Client: The target is an acyl-CoA thioesterase from a Caulobacter species.

Target sequence: MAKPVPERLELASYFLTFETAPRFGDLDPLRHLNNAALVRIYEDARVRFLDGSGVREAWEPHCRFVVAEMAIQYLAEGGYPDPLSVGSGVLRIGRSSFTLAQGLFQNGRCIGVGDTTLVYVDTAAEAPRALPATARARLHATTMRVGFIQPAARSPDARTSETDFENA

Starting minibinder: MDNEIEIPVNEEGDILRVEIEQGKNEDFVRLIFSLNGEEEGLYEGTKKEVRELVLDFLREHFSEEEREEILEEILDFLKEYFA

Here is the predicted structure of the unmutated complex.
Amino acid sequence: MAKPVPERLELASYFLTFETAPRFGDLDPLRHLNNAALVRIYEDARVRFLDGSGVREAWEPHCRFVVAEMAIQYLAEGGYPDPLSVGSGVLRIGRSSFTLAQGLFQNGRCIGVGDTTLVYVDTAAEAPRALPATARARLHATTMRVGFIQPAARSPDARTSETDFENA
Amino acid sequence: MDNEIEIPVNEEGDILRVEIEQGKNEDFVRLIFSLNGEEEGLYEGTKKEVRELVLDFLREHFSEEEREEILEEILDFLKEYFA
């Protein structure tokens, strides 16, 4: 299994961060966070991303996002009771869908990553629907926090301080 | 070098625009696809994933018959961009 690219392993690469605490019942018999608990933690952070990104406000009547796919990589064991941080940011925006990248962190270390693809569906028609322009704009504003080099019309401005978007 | 290309994609005169941005980490890229001025896709990934990112977009928007020529034009543009 290929290792995630370095940007996935840094909390600062994610647009939004959600902090939570593990529960004792989340532990397996070896006192590590179990896989089912991690799925729940990613899910909770995903719901908070939808709220914090403002994309939920752009939903049309009878339409919603549904999860079509989730892929998780387990990189290190998590523990209890130290707090967890989940970073979330958009990787892909298609016609009717987007992919959310998430990273799970504890004690400054990435212990896992997860990718979730959500599809915008018209529940009355029971079919995918194109993202509304407002939803697309909100998702575009919440992509991963990496600087991009653009072609310069003039001499490059060597601004080396990374100006990241602030966490919401 | 231009970071975008415009491609006529059918007899009706629809125009596909493909824009690429490269991250400070040279492996990370963003592709933006627009049809007739409307954004239809935004895909982020690595340089090694670029071919698959393009194919993912084209499969969603074009038939197998339409995709072959469009794919070649996009890949030729990207090869020159990364040269």

Consultant: Every structure and binding effect we discuss is inferred by computation, not observed in an experiment.

Client: The first round is E40→L, in the binder's fourth strand. The starting design, our reference, has no reliable placement on the target, so E40 has no known partner. Does the substitution cost us anything in binding?

Consultant: Yes, the prediction is that it does. Leucine trades a negative charge for a hydrophobic side chain, but the binder still doesn't settle anywhere, so no contact accounts for the loss.

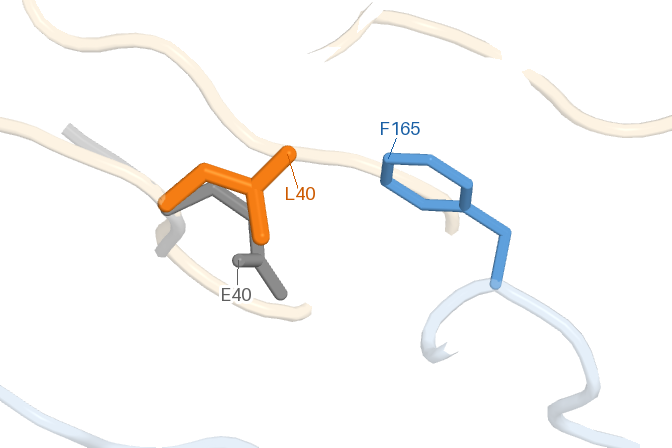
E40→L near target F165, with the old binder overlaid on the new pose, the old side chain gray, the new one orange and target residues blue. Only one of the repeated predictions is pictured each time, with dashes for its possible hydrogen bonds; some don't hold up in repeat predictions, and the text doesn't count them.

Client: K24→R changes a binder loop residue, also without an assigned contact. True or false: relative to the reference, it would favor binding.

Consultant: False; it is predicted to disfavor binding. Arginine keeps the positive charge and offers more hydrogen bond donors, yet the placement remains uncertain and the cause is unclear.

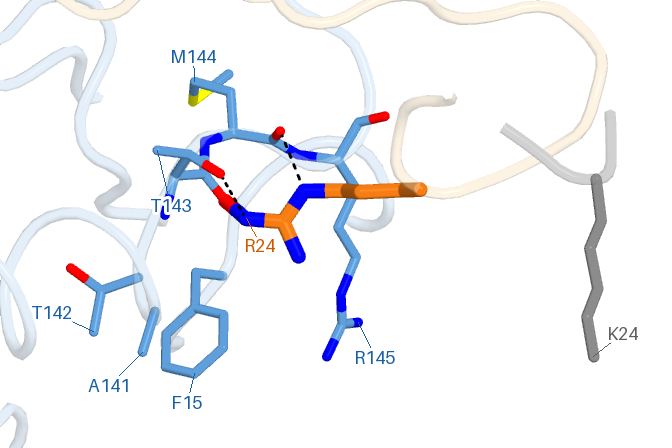
K24→R with target F15 and A141 through R145, the old binder overlaid on the new pose.

Client: Back to E40, whose partners are unknown. Verdict on E40→K?

Consultant: Detrimental, as modelled. Reversing the charge yields no dependable pose. Both leucine and lysine remove the acid, which might matter, but I can't point to a broken interaction.

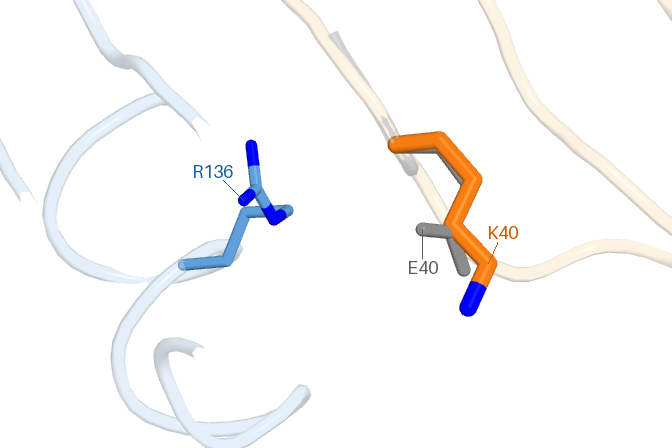
E40→K with target R136, the old binder overlaid on the new pose.

Client: F28 sits in the binder's third strand, with no contact we can trust. Is the F28→K variant worse at binding than the reference?

Consultant: Yes, it is predicted to be worse, and its position is still unresolved. Putting a flexible, charged chain in place of an aromatic ring could remove useful hydrophobic surface, though that is only a chemical guess.

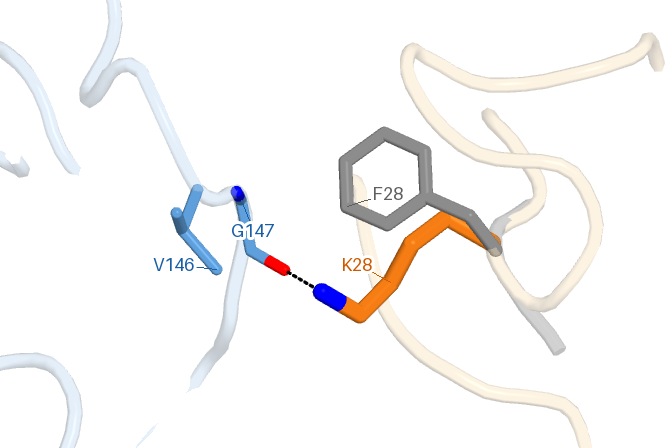
F28→K with target V146 and G147, the old binder overlaid on the new pose.

Client: E60 is in the binder's first helix, again without a defined partner. Does E60→H cost us anything?

Consultant: Yes, computed binding drops. Histidine replaces the carboxylate with a mostly neutral ring, but with no credible complex before or after, the contacts offer no explanation.

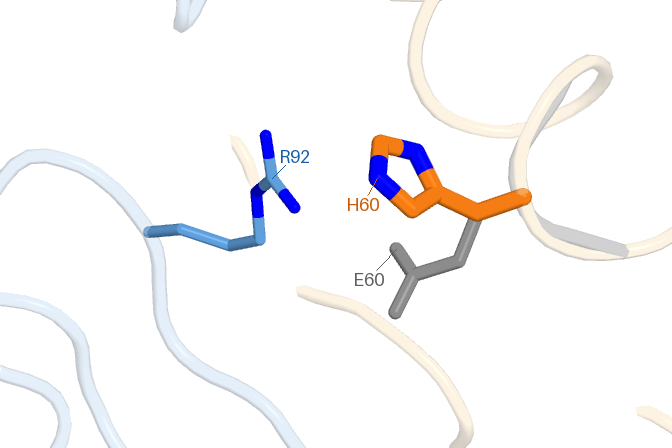
E60→H with target R92, the old binder overlaid on the new pose.

Client: E40→A trims that unassigned strand glutamate to a methyl group. True or false: this would favor binding.

Consultant: False; the prediction goes against it, and no firm pose emerges. Small, hydrophobic and positive replacements all trail glutamate here, which suggests that the starting design benefits from the acid itself.

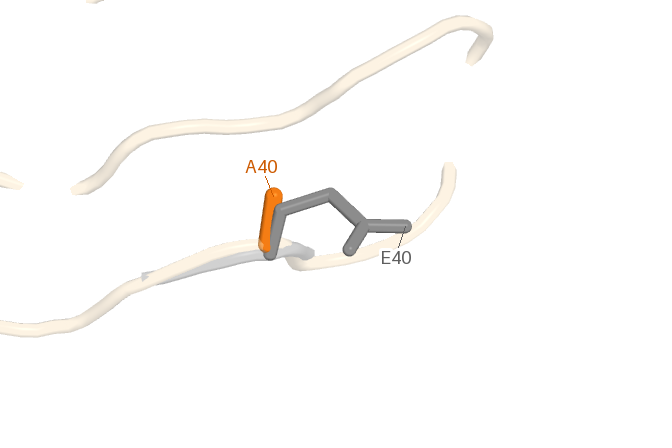
E40→A, the old binder overlaid on the new pose, with no target residue near enough to draw.

Client: E60 still has no established contact. Verdict on E60→R?

Consultant: Detrimental in the predictions, with the docking still uncertain. Like histidine, arginine gives up the negative charge, a possible common cause that these structures can't confirm.

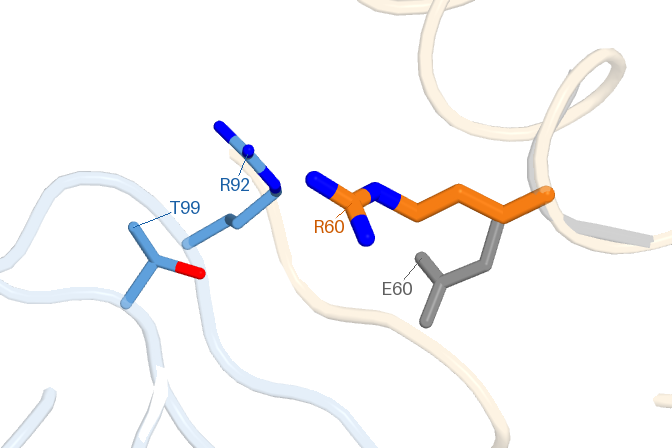
E60→R with target R92 and T99, the old binder overlaid on the new pose.

Client: N3 lies in the loop at the binder's N-terminus, with no known target neighbor. Is the N3→F variant worse than the reference?

Consultant: Yes, its expected binding is worse. The added ring doesn't anchor the binder in a convincing position, and I have no structural reason for the decline.

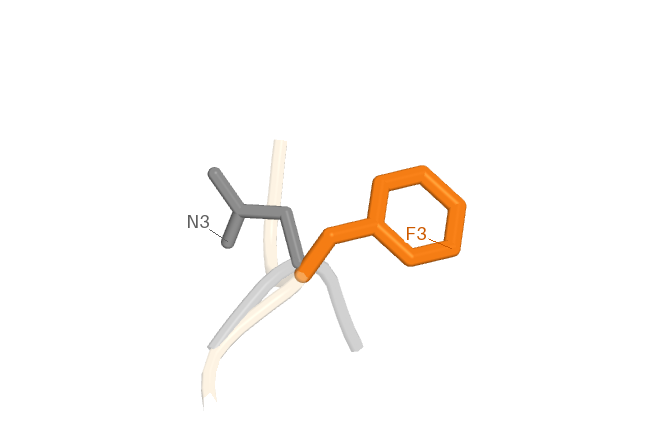
N3→F, the old binder overlaid on the new pose, with no target residue close enough to show.

Client: Q22, in the binder's second strand, likewise has no identifiable contact. Does Q22→L cost us anything?

Consultant: No, it gains predicted binding and becomes the reference. The binder now has a credible pose, in which L22 makes a backbone-to-backbone hydrogen bond with target I149. Any gain from the side chain through that bond must be indirect. Leucine may steady the strand, or suit the hydrophobic target loop around F148 and I149 better than polar glutamine does.

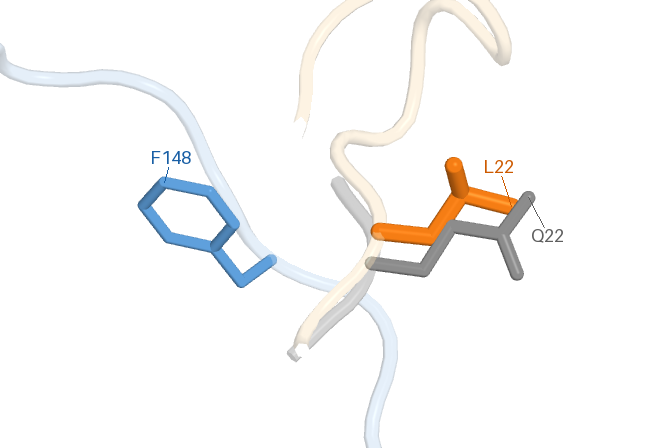
Q22→L with target F148.

Client: In this new reference, binder D2 is in the N-terminal loop and makes no lasting contact with the target. True or false: D2→F would favor binding.

Consultant: False; predicted binding is essentially unaffected, so we keep D2. Phenylalanine finds no consistent partner either, while elsewhere binder F28 loses its contact with target E7. A hydrophobic ring presumably adds little when it has nothing to rest against.

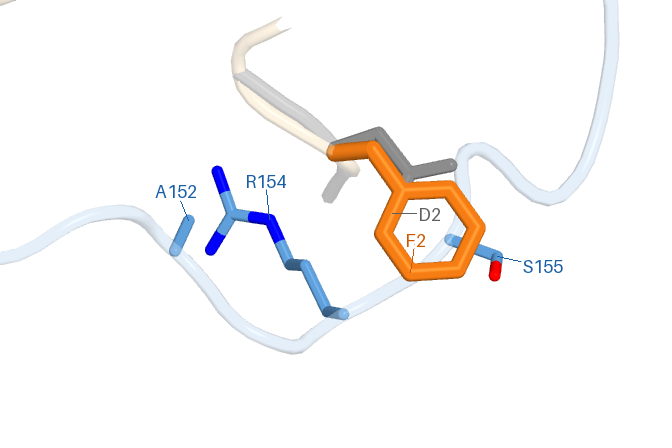
D2→F with target A152, R154 and S155, the old binder overlaid on the new pose.

Client: Binder loop residue N25 rests against E7, in a helix near the target's N-terminus. Verdict on N25→T?

Consultant: Neutral, as computed, and N25 stays. Threonine touches both P6 and E7 and hydrogen bonds to E7 through its side chain and backbone. Those additions bring no clear gain, perhaps because hydrogen bonds at an interface rim largely replace ones made with water.

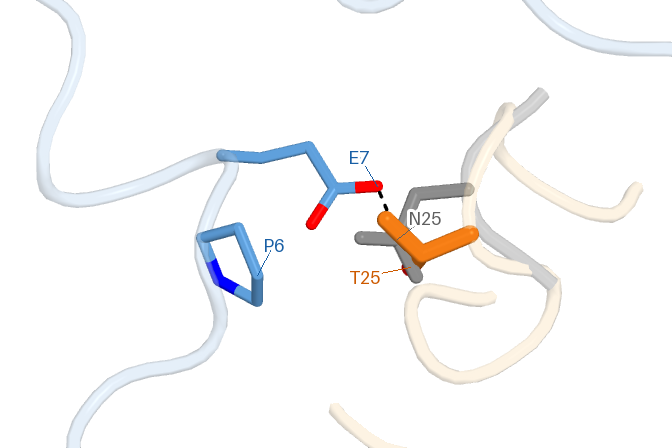
N25→T with target P6 and E7.

Client: G41, in the binder's fourth strand, only grazes target I93 and R136. Is the G41→I variant worse than the reference?

Consultant: Yes, it is predicted to be far worse, and the binder no longer has a reliable pose. Glycine has no side chain and allows unusual backbone angles. Bulky, branched isoleucine probably crowds the approach to the target or distorts the binder's own strand. A residue with little contact can still be hard to replace.

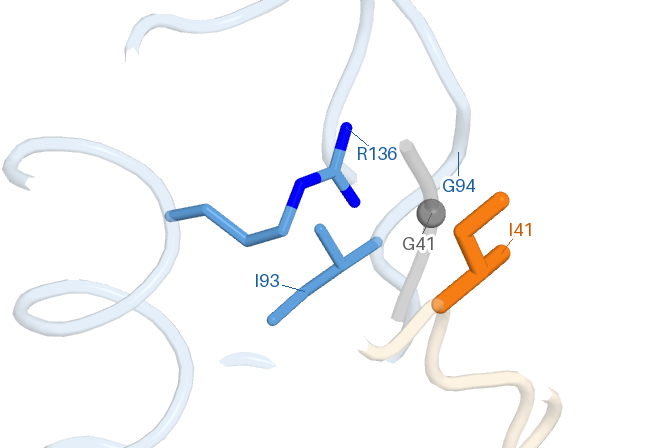
G41→I with target I93, G94 and R136.

Client: Along the same strand, E44 pairs backbone to backbone with target L91 and lies against it, while its backbone also hydrogen bonds to R92. Does E44→S cost us anything?

Consultant: No, it brings a large predicted gain, and the reference now carries Q22→L + E44→S. Serine keeps those contacts and adds a side-chain hydrogen bond to the backbone of L91. Binder D27 and F28 also come to rest on target V5. The short hydroxyl likely reinforces the strand pairing, since it can donate a hydrogen bond where a carboxylate normally cannot, and it spares this hydrophobic neighborhood a charge.

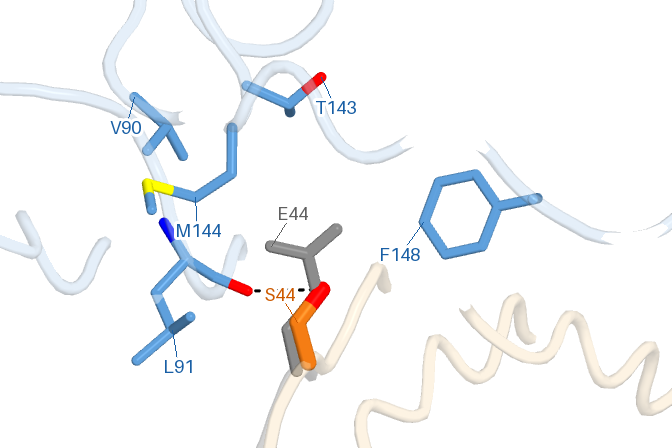
E44→S with target V90, L91, T143, M144 and F148.

Client: Its neighbor in the binder, Y43, lies across target R92 and G94. True or false: Y43→L would favor binding.

Consultant: False; it strongly disfavors binding in the model. Leucine still touches R92 but loses G94, the pose shifts, and the salt bridge from binder E49 to R92 disappears. New contacts from binder N3, Y81 and A83 to target Q150, P151 and R159, respectively, don't compensate. Glycine leaves a flat opening on a strand, which a broad aromatic ring probably covers better than leucine can.

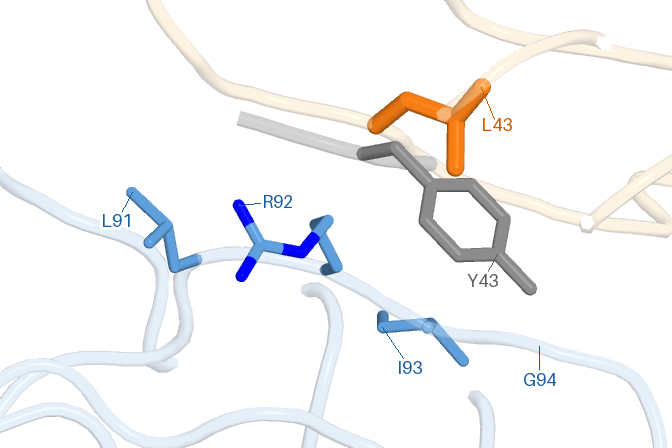
Y43→L with target L91, R92, I93 and G94.

Client: Binder S44 has its backbone bonds to target L91 and R92, packing against L91, and that hydroxyl bond to the L91 backbone. Verdict on S44→D?

Consultant: Detrimental, by prediction. Aspartate keeps the backbone bonds and the packing on L91 but loses the side-chain bond. Binder D27 and F28 leave V5, and F28 leaves L91, although binder R30 gains a hydrogen bond to the backbone of target M144. With both the long and the short acid behind serine, shortness alone seems insufficient. The site appears to prefer an uncharged donor.

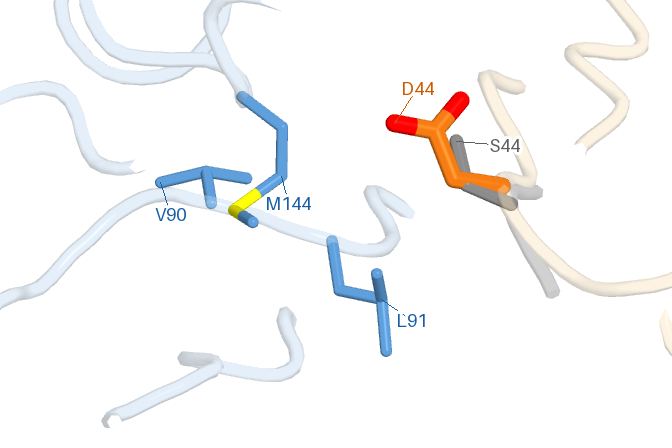
S44→D with target V90, L91 and M144.

Client: E49, in the binder's first helix, forms a salt bridge with target R92. Is the E49→Q variant worse than the reference?

Consultant: No, it is computed to be about equivalent, and we retain E49. Glutamine only brushes R92, so the salt bridge seems dispensable, perhaps because water competes for both charges. That also suggests its loss isn't the main reason Y43→L fares so poorly.

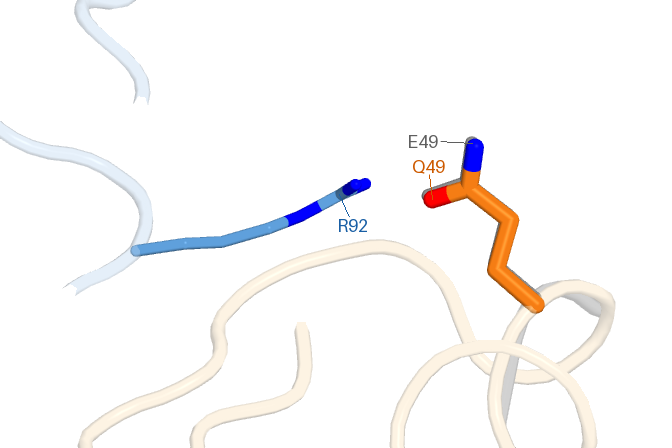
E49→Q with target R92.

Client: In the current pose, binder E60 leans on target loop residue R95. Its side chain hydrogen bonds to the R95 backbone, and its own backbone hydrogen bonds to R95 too. Does E60→M cost us anything?

Consultant: Yes, a great deal of predicted binding is lost. Methionine hardly reaches R95, both hydrogen bonds go, and binder F28 loses target V5. Methionine is similar in length but lacks the carboxylate that probably fastens the helix to this loop. The histidine and arginine results fit that reading, although they come from a design without a settled pose.

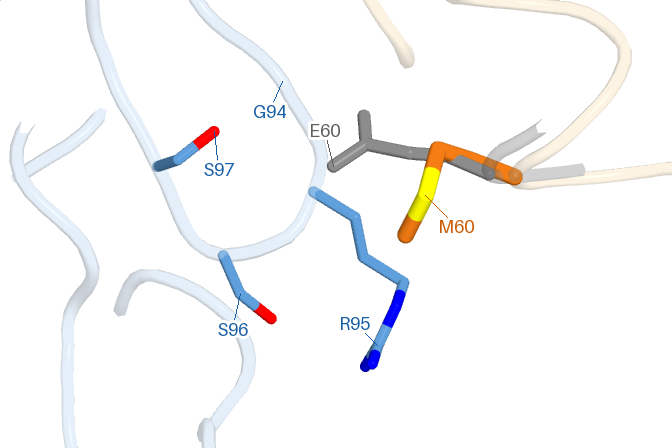
E60→M with target G94, R95, S96 and S97.

Client: Which design comes out best overall?

Consultant: The one with Q22→L + E44→S. Its predicted binding is far better than the start's, and its interface is modelled with confidence.

Final sequence: MDNEIEIPVNEEGDILRVEIELGKNEDFVRLIFSLNGEEEGLYSGTKKEVRELVLDFLREHFSEEEREEILEEILDFLKEYFA

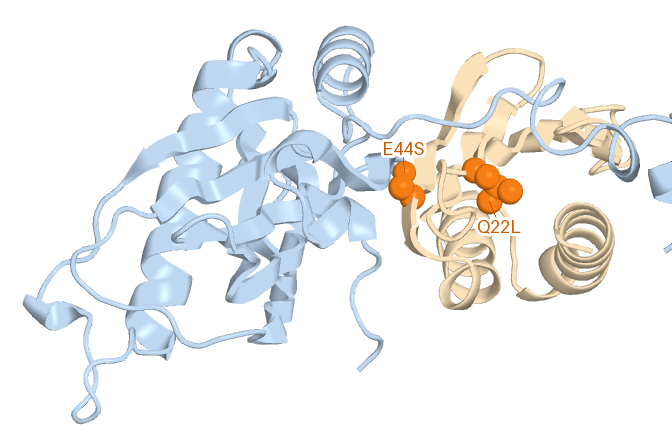
The whole final complex, with the target pale blue, the binder pale orange and the side chains that differ from the start as orange spheres.

Client: So what does this target want from a binder?

Consultant: The predictions favor backbone pairing along two stretches. Binder L42 and S44 pair with the target strand at I93 and L91, while binder L22 and K24 pair with the target loop at I149 and G147. Binder F28 adds an aromatic contact with target V5, E7, L91, V146 and F148, and L42 packs against I93, H140 and T143, though neither side chain is varied in this pose.

On the binder, the predictions favor leucine over glutamine at 22, glycine at 41, an aromatic ring at 43 to cover target R92 and G94, a small neutral hydrogen bond donor at 44, and glutamate at 60 to hold the R95 backbone. They argue against bulk at 41, leucine at 43, an acid at 44 and removing the acid at 60. Positions 2, 25 and 49 tolerate the substitutions tried, so an extra rim hydrogen bond or the R92 salt bridge appears to matter less than a close fit along the target's strand and its adjoining loop.